Swapping residues in a minibinder for a ferritin family protein

A lone tryptophan sits in a loop near the N-terminus of the target, a ferritin family protein from a Syntrophomonadaceae bacterium. Beside that loop, helices present a mix of acidic and hydrophobic side chains.

Target sequence: MGWSTLKFSGEEIIEIALQMEESGKLFYETALPLAESDKLKEMLAYLAKEEEKHYQTFLSLGEQLKYQVRPNESYAGEYEDYVKSLIDSHIFKLTEVEDLVKEIKKDRDIIRFAINFEKDSIAIFQEFRNASNKEGAEILEKLINEEKEHIKKISQFFHSM

Starting minibinder, 63 residues: ESFIEELRRRNVRKAKEVVEEIFADGDEELRERAYRAIAESRGNLRILNRVLIEAVRIRRARQ

Structure prediction before any mutation:
Amino acid sequence: MGWSTLKFSGEEIIEIALQMEESGKLFYETALPLAESDKLKEMLAYLAKEEEKHYQTFLSLGEQLKYQVRPNESYAGEYEDYVKSLIDSHIFKLTEVEDLVKEIKKDRDIIRFAINFEKDSIAIFQEFRNASNKEGAEILEKLINEEKEHIKKISQFFHSM
Amino acid sequence: ESFIEELRRRNVRKAKEVVEEIFADGDEELRERAYRAIAESRGNLRILNRVLIEAVRIRRARQ
């Protein structure tokens, strides 16, 4: 077996969370100049700042969280592969910016991508919560709730279009 | 190796592919600078994104 192991350690959860927040910030910043509506531009700027704030929070809490989140031994085999696939498919990189620009034609395209991105983030954080001890799960639950609030804001904007 | 080390290696590989595309017209010195910055990143996504954004800016300035 040549596959790398995902242990759900605090260090791994923090590193992955940092990459997810960085990917989210990049997405919102990339979408902002493509938006036509000034209200959408304002929401995208707000969401980018929220992602940067979350990034800084994880960065500053990293050492403390390494010792509070413990590996869950029940995650092995096919479940581990599923979670790794979820993470791999979610992380945005600058390498995909040109594809994103080609796909965005209208403001509703930006909204669709934003909702899907936030939903995927929640799915990954829910898996981390399920794999974590009580202390780690409480931290992840707060993060999941913040991402759910982002979806509510995005959806409310969409319905106001 | 850990999943994090694998993910960082994948980030580096993808960043190098983008650099090859950005400088496909043979700007060897700029390509080599980008490769060094990518290596120094150790796969950190924020650093890699900054390197790639700068590479795109340089390409636009040279058009």

The binder faced this surface with helices 1 and 3. All structures, and every gain or loss in binding, were computed, with no experiment to confirm them. Each variant was made from and compared with the working design, meaning the best so far.

The first variant combined K14→E in helix 1 with R46→E in helix 3 and was a far poorer predicted binder. Binder K14 had rested against target K93, while R46 had lain against target Y55 and formed salt bridges with E22 and E52. The variant could not be placed reliably. Putting a carboxylate beside those glutamates probably turned attraction into repulsion, though neither charge reversal was tested alone.

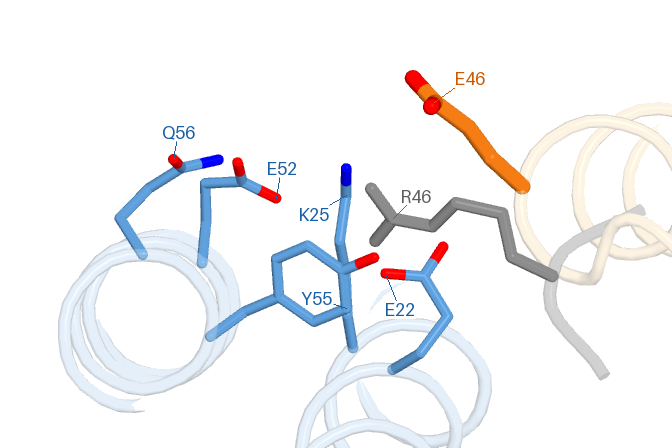
R46→E is shown with the old side chain gray, the new one orange, and target E22, K25, E52, Y55 and Q56 blue. Throughout, dashed lines are the polar contacts of just the one model drawn; some don't hold up in repeat predictions, and the text doesn't count them.

V51→I, in helix 3, was disfavored by the calculation. Neither valine nor the slightly larger isoleucine kept a steady hold on the target, so the contacts do not explain the loss.

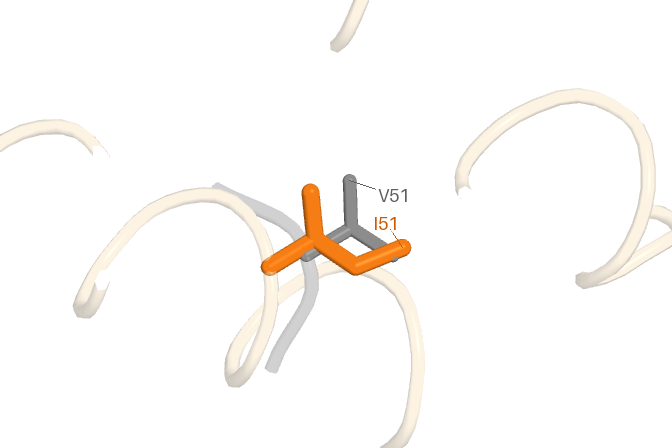
V51→I is shown, with no target residue near enough to draw.

Pairing E1→Q at the binder's N-terminus with L45→M in helix 3 gave a much poorer predicted binder. E1 had grazed target S4 and T5, whereas glutamine made no lasting contact. Methionine kept leucine's contacts with target Q19 and E22 and also reached S23 and F92. Its flexible chain may have fitted less snugly, but the contacts offer no clear explanation.

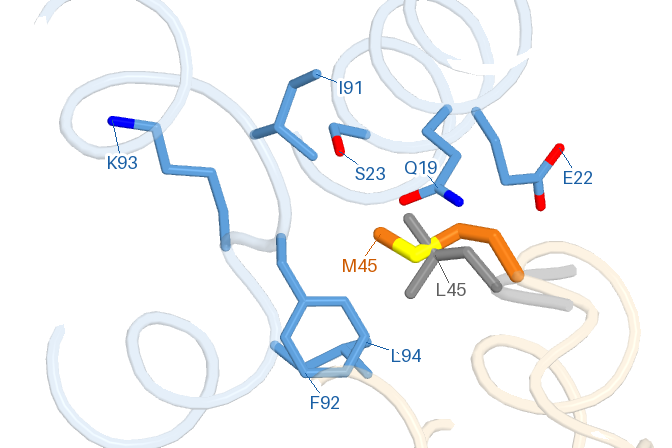
L45→M is shown among target residues including Q19, E22, S23 and F92.

The calculation strongly disfavored N11→D in helix 1. Binder N11 had hydrogen-bonded to target Q19, and with aspartate no dependable arrangement emerged. Aspartate is about the size of asparagine but is charged and lacks its hydrogen-bond donor, which suggests that the neutral amide mattered.

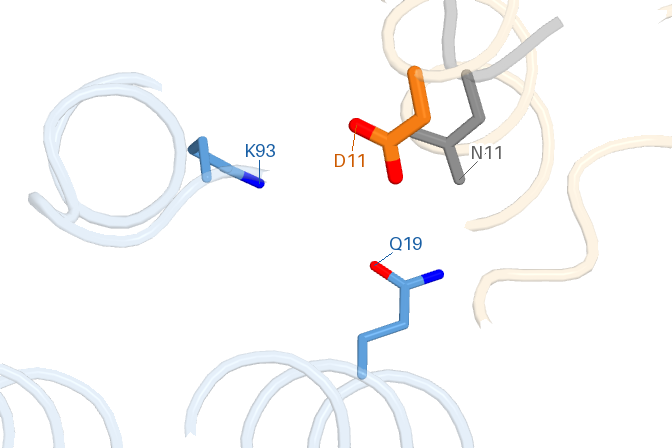
N11→D appears with target Q19 and K93.

E1→M together with N11→Y also made a far poorer predicted binder. These swaps replaced the light touch on target S4 and T5 and the amide partner of Q19, and the binder's position became uncertain. Although the accompanying swap clouds the comparison, both results at position 11 fit a need for a small, neutral, polar side chain.

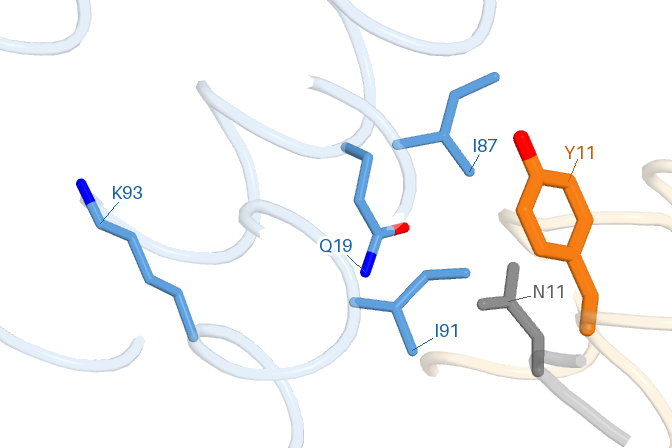
N11→Y is shown with target Q19, I87, I91 and K93.

N44→D, in the loop before helix 3, gave a better predicted binder and became the working design. Neither side chain touched the target steadily, yet the binder shifted. Its F3 gained contacts with target T5 and E12 and left K84 and I87, while its I4 left E12. Aspartate just ahead of a helix can stabilize the first turn, which may have happened here, but no direct contact accounts for the gain.

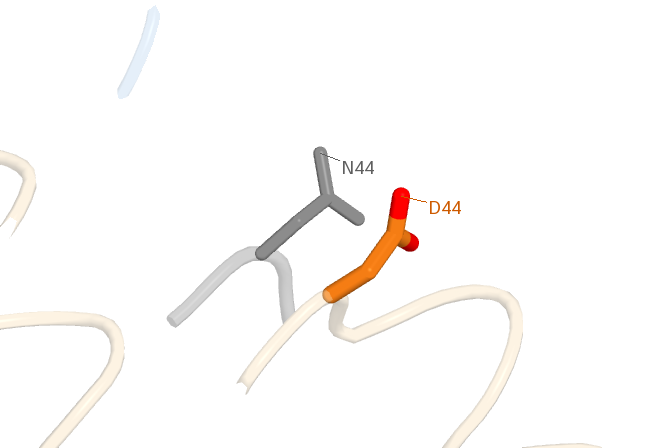
N44→D is shown without target residues, as none lies close enough.

With D44 carried forward, the helix 1 swaps E6→D and E21→K were heavily disfavored by the calculation. Binder E6 had leaned on target W3 and hydrogen-bonded to T5, and the shorter aspartate held neither. E21 had formed a salt bridge with target K102 while lying near the like-charged E98; lysine paired with D99 instead. The binder shifted, and its F3 also lost W3 and T5. A loosened grip on that loop is a plausible cause, though either swap could have contributed.

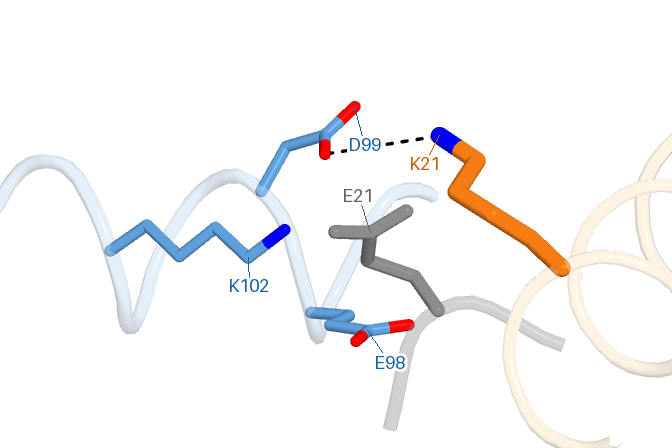
E21→K appears beside target E98, D99 and K102.

L52→K in helix 3 produced a much poorer predicted binder. Leucine had brushed target L26 and L94. Lysine only skimmed Q19, L94 and T95, and the binder adopted a different pose. A charge was probably unwelcome beside those target leucines, even though the original contact was light.

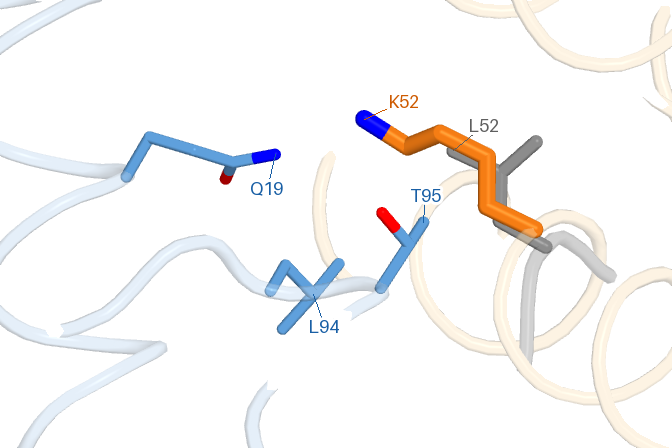
L52→K is shown with target Q19, L94 and T95, with the old binder overlaid on the new pose.

F3→Y, near the start of helix 1, was strongly disfavored by the calculation. The phenylalanine had nestled among target W3, T5, L6, E12 and I16. Tyrosine kept L6 and I16 but lay toward K84 and I87 and hydrogen-bonded to D88. Meanwhile, binder E6 and L7 lost target W3, and E6 lost its bond to T5. The added hydroxyl seems to have gained a polar partner at the expense of the surrounding fit.

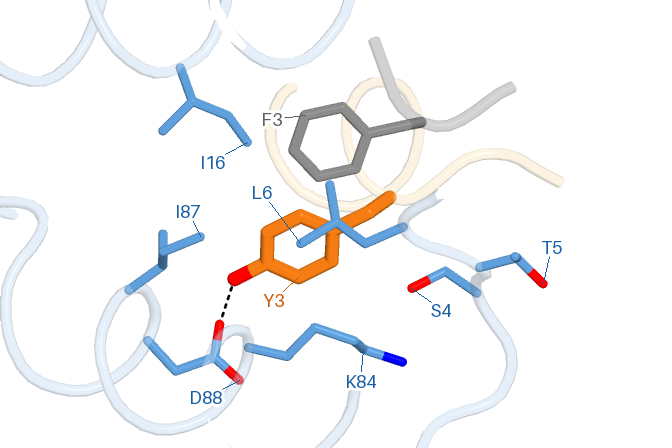
F3→Y is shown among target residues including T5, L6, I16, I87 and D88.

A variant with R10→M in helix 1 and I53→L in helix 3 was a far poorer predicted binder. R10 had lain against target W3 and F92 and formed a salt bridge with D88, while I53 had touched target L26 and E29. No trustworthy placement was found. Methionine lacks arginine's flat, charged end and leucine branches differently from isoleucine, so either could have spoiled the fit.

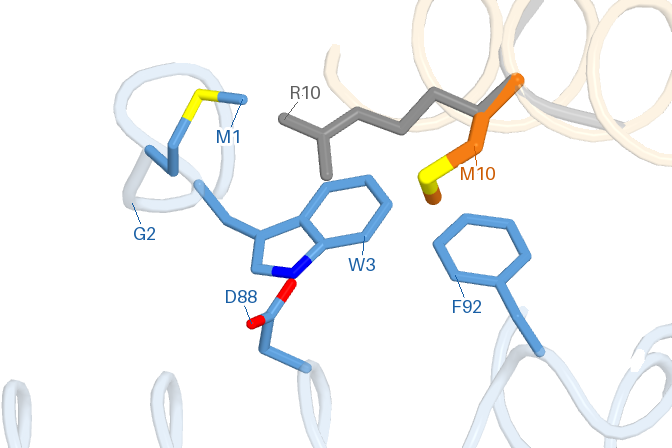
R10→M is overlaid on the earlier pose, near target W3, D88 and F92.

R46→H and L52→W, both in helix 3, were together sharply disfavored by the calculation. Histidine stayed against target E22 and Y55 and hydrogen-bonded to E22, but the salt bridges to E22 and E52 were gone. Tryptophan met target T95 in place of L26 and L94, and the distant binder F3 lost contacts with T5 and E12. Lost charge, added bulk or both may have been responsible.

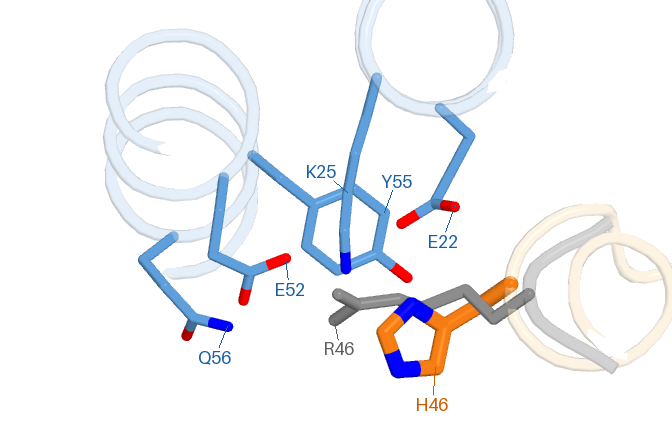
R46→H appears with target E22, K25, E52, Y55 and Q56.

Combining F3→Y with R8→N in helix 1 yielded a much poorer predicted binder. R8 had no steady partner in the working design, and asparagine gained a hydrogen bond to target Q19. Tyrosine again bonded to target D88, while binder E6 and L7 again lost W3. The resemblance to F3→Y alone suggests that the same problem persisted.

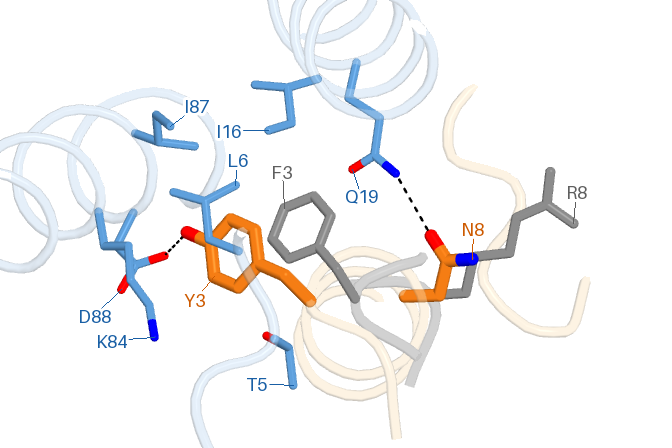
F3→Y and R8→N are shown with target residues including L6, I16, Q19 and D88.

The helix 1 swaps I4→R and E21→Q left predicted binding about the same, and neither was kept. I4 had rested on target E11 and E15, whereas arginine only grazed E15. Glutamine stayed against target E98, shedding both the like-charge pairing with it and the salt bridge to K102. Those changes may have offset each other.

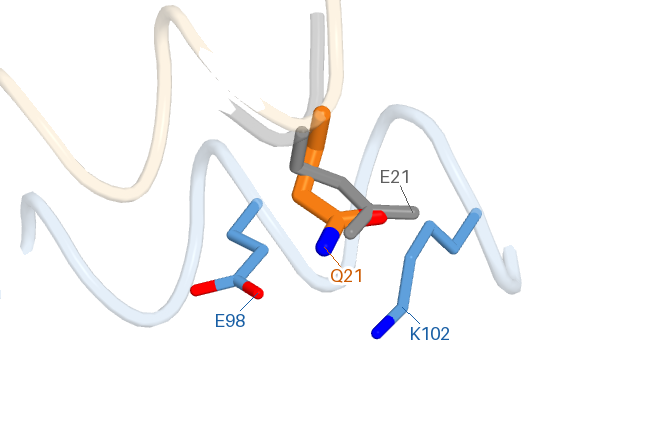
E21→Q is shown beside target E98 and K102.

E6→V made the design a far poorer predicted binder. Glutamate had contacted target W3 and hydrogen-bonded to T5, and the valine variant had no well-defined position on the target. A short, branched hydrocarbon side chain cannot supply that bond and is less suited to a helix, and either could explain the loss.

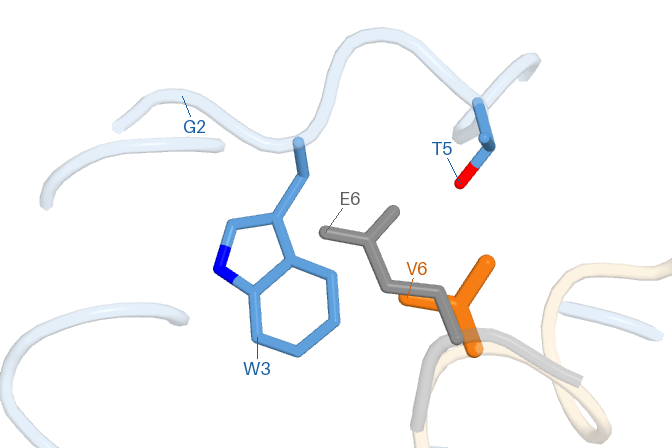
E6→V is overlaid on the earlier pose, with target G2, W3 and T5.

The calculation heavily disfavored V18→L in helix 1. Valine had sat against target L94 and E98, but with leucine the complex could not be modelled with confidence. Both are hydrophobic, so the likelier problem was too little room for the longer side chain.

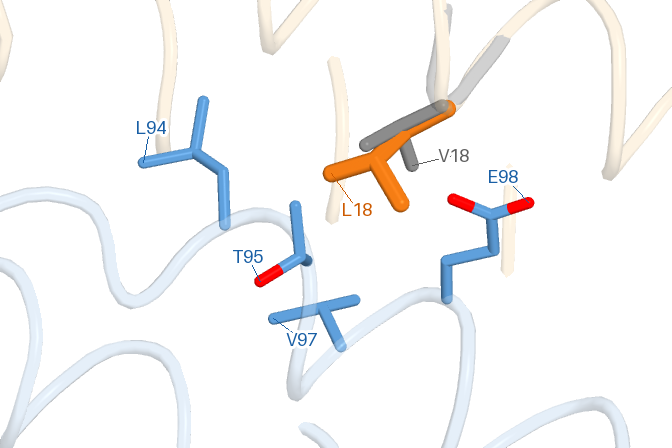
V18→L is overlaid on the earlier pose, with target L94, T95, V97 and E98.

With N49→Y in helix 3, the design became a much poorer predicted binder. Asparagine had hydrogen-bonded to both the side chain and backbone of target E22 and touched L26. The variant's placement was unreliable. A residue that reaches the target backbone sits close to the surface, where a large ring probably could not fit.

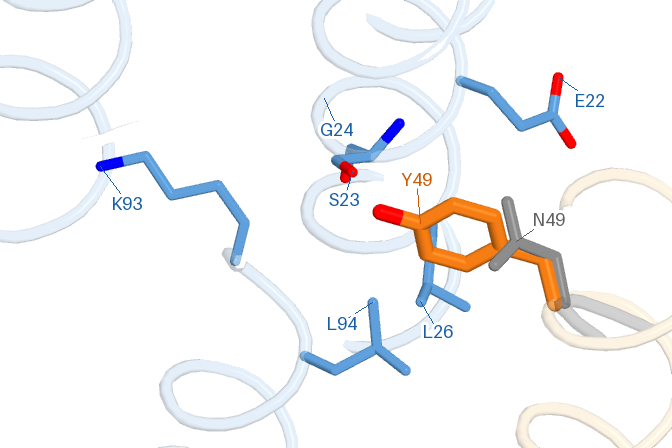
N49→Y is overlaid on the earlier pose, near target E22, S23, L26 and L94.

E6→R was strongly disfavored by the calculation. Arginine formed a salt bridge with target D88 in place of glutamate's contacts with W3 and T5. The binder shifted, and its F3 lost those loop residues too. Taken with the aspartate and valine variants, this suggests that position 6 needed both glutamate's reach and its ability to accept hydrogen bonds.

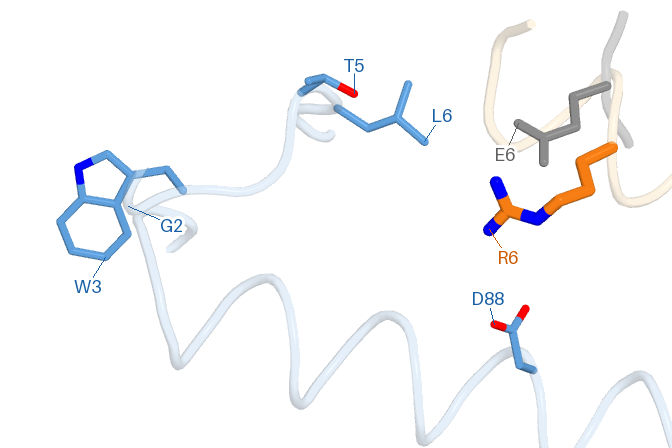
E6→R appears with target G2, W3, T5, L6 and D88.

I4→V and R10→Y, both in helix 1, gave a better predicted binder and were kept. Valine retained target E15 but let go of E11. Tyrosine preserved arginine's contacts with target W3 and F92 without the D88 salt bridge. Binder E6 gained hydrogen bonds to the backbone of target W3 and T5, and binder E1 settled against T5. A flat ring may suit those aromatic neighbors better than arginine or methionine, but neither swap was isolated, so the credit belongs to the pair.

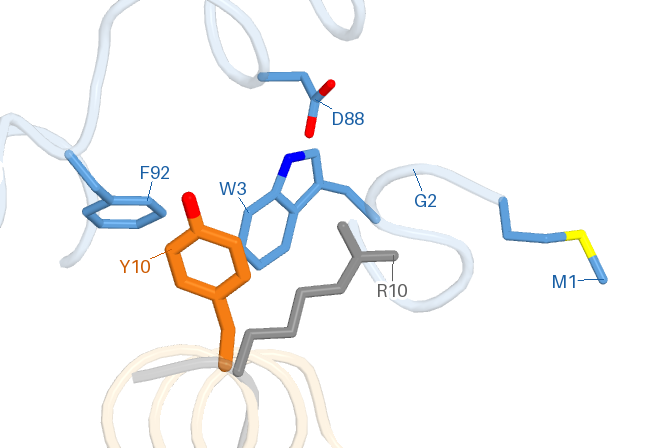
R10→Y is shown with target M1, G2, W3, D88 and F92.

The best design overall carried I4→V, R10→Y and N44→D. It was a far better predicted binder than the start, with a confidently modelled interface.

Final sequence: ESFVEELRRYNVRKAKEVVEEIFADGDEELRERAYRAIAESRGDLRILNRVLIEAVRIRRARQ

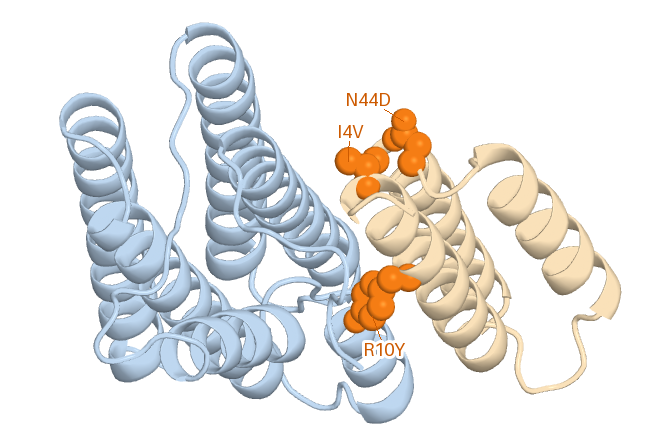
The whole final complex shows the target in pale blue and the binder in pale orange, with side chains that differ from the start as orange spheres.

The predictions favor a binder that holds the target's N-terminal loop. On helix 1, that means phenylalanine at position 3 against target W3, L6 and I16, and glutamate at 6 bonding to the loop. Tyrosine at 10, against target W3 and F92, was favored together with valine at 4. Further along, the models prefer a small neutral amide at 11 for target Q19 and a compact valine at 18 for L94.

On helix 3, they favor leucine at 45, arginine at 46 for target E22 and E52, asparagine at 49 for E22, and leucine at 52 beside L26, with aspartate at 44 leading into the helix. They argue against extra bulk at binder positions 11, 18 and 49, charge at 11 or 52, and loss of the positive charge at 46. They also disfavor side chains at 3 or 6 that reach target D88 at the cost of contact with W3.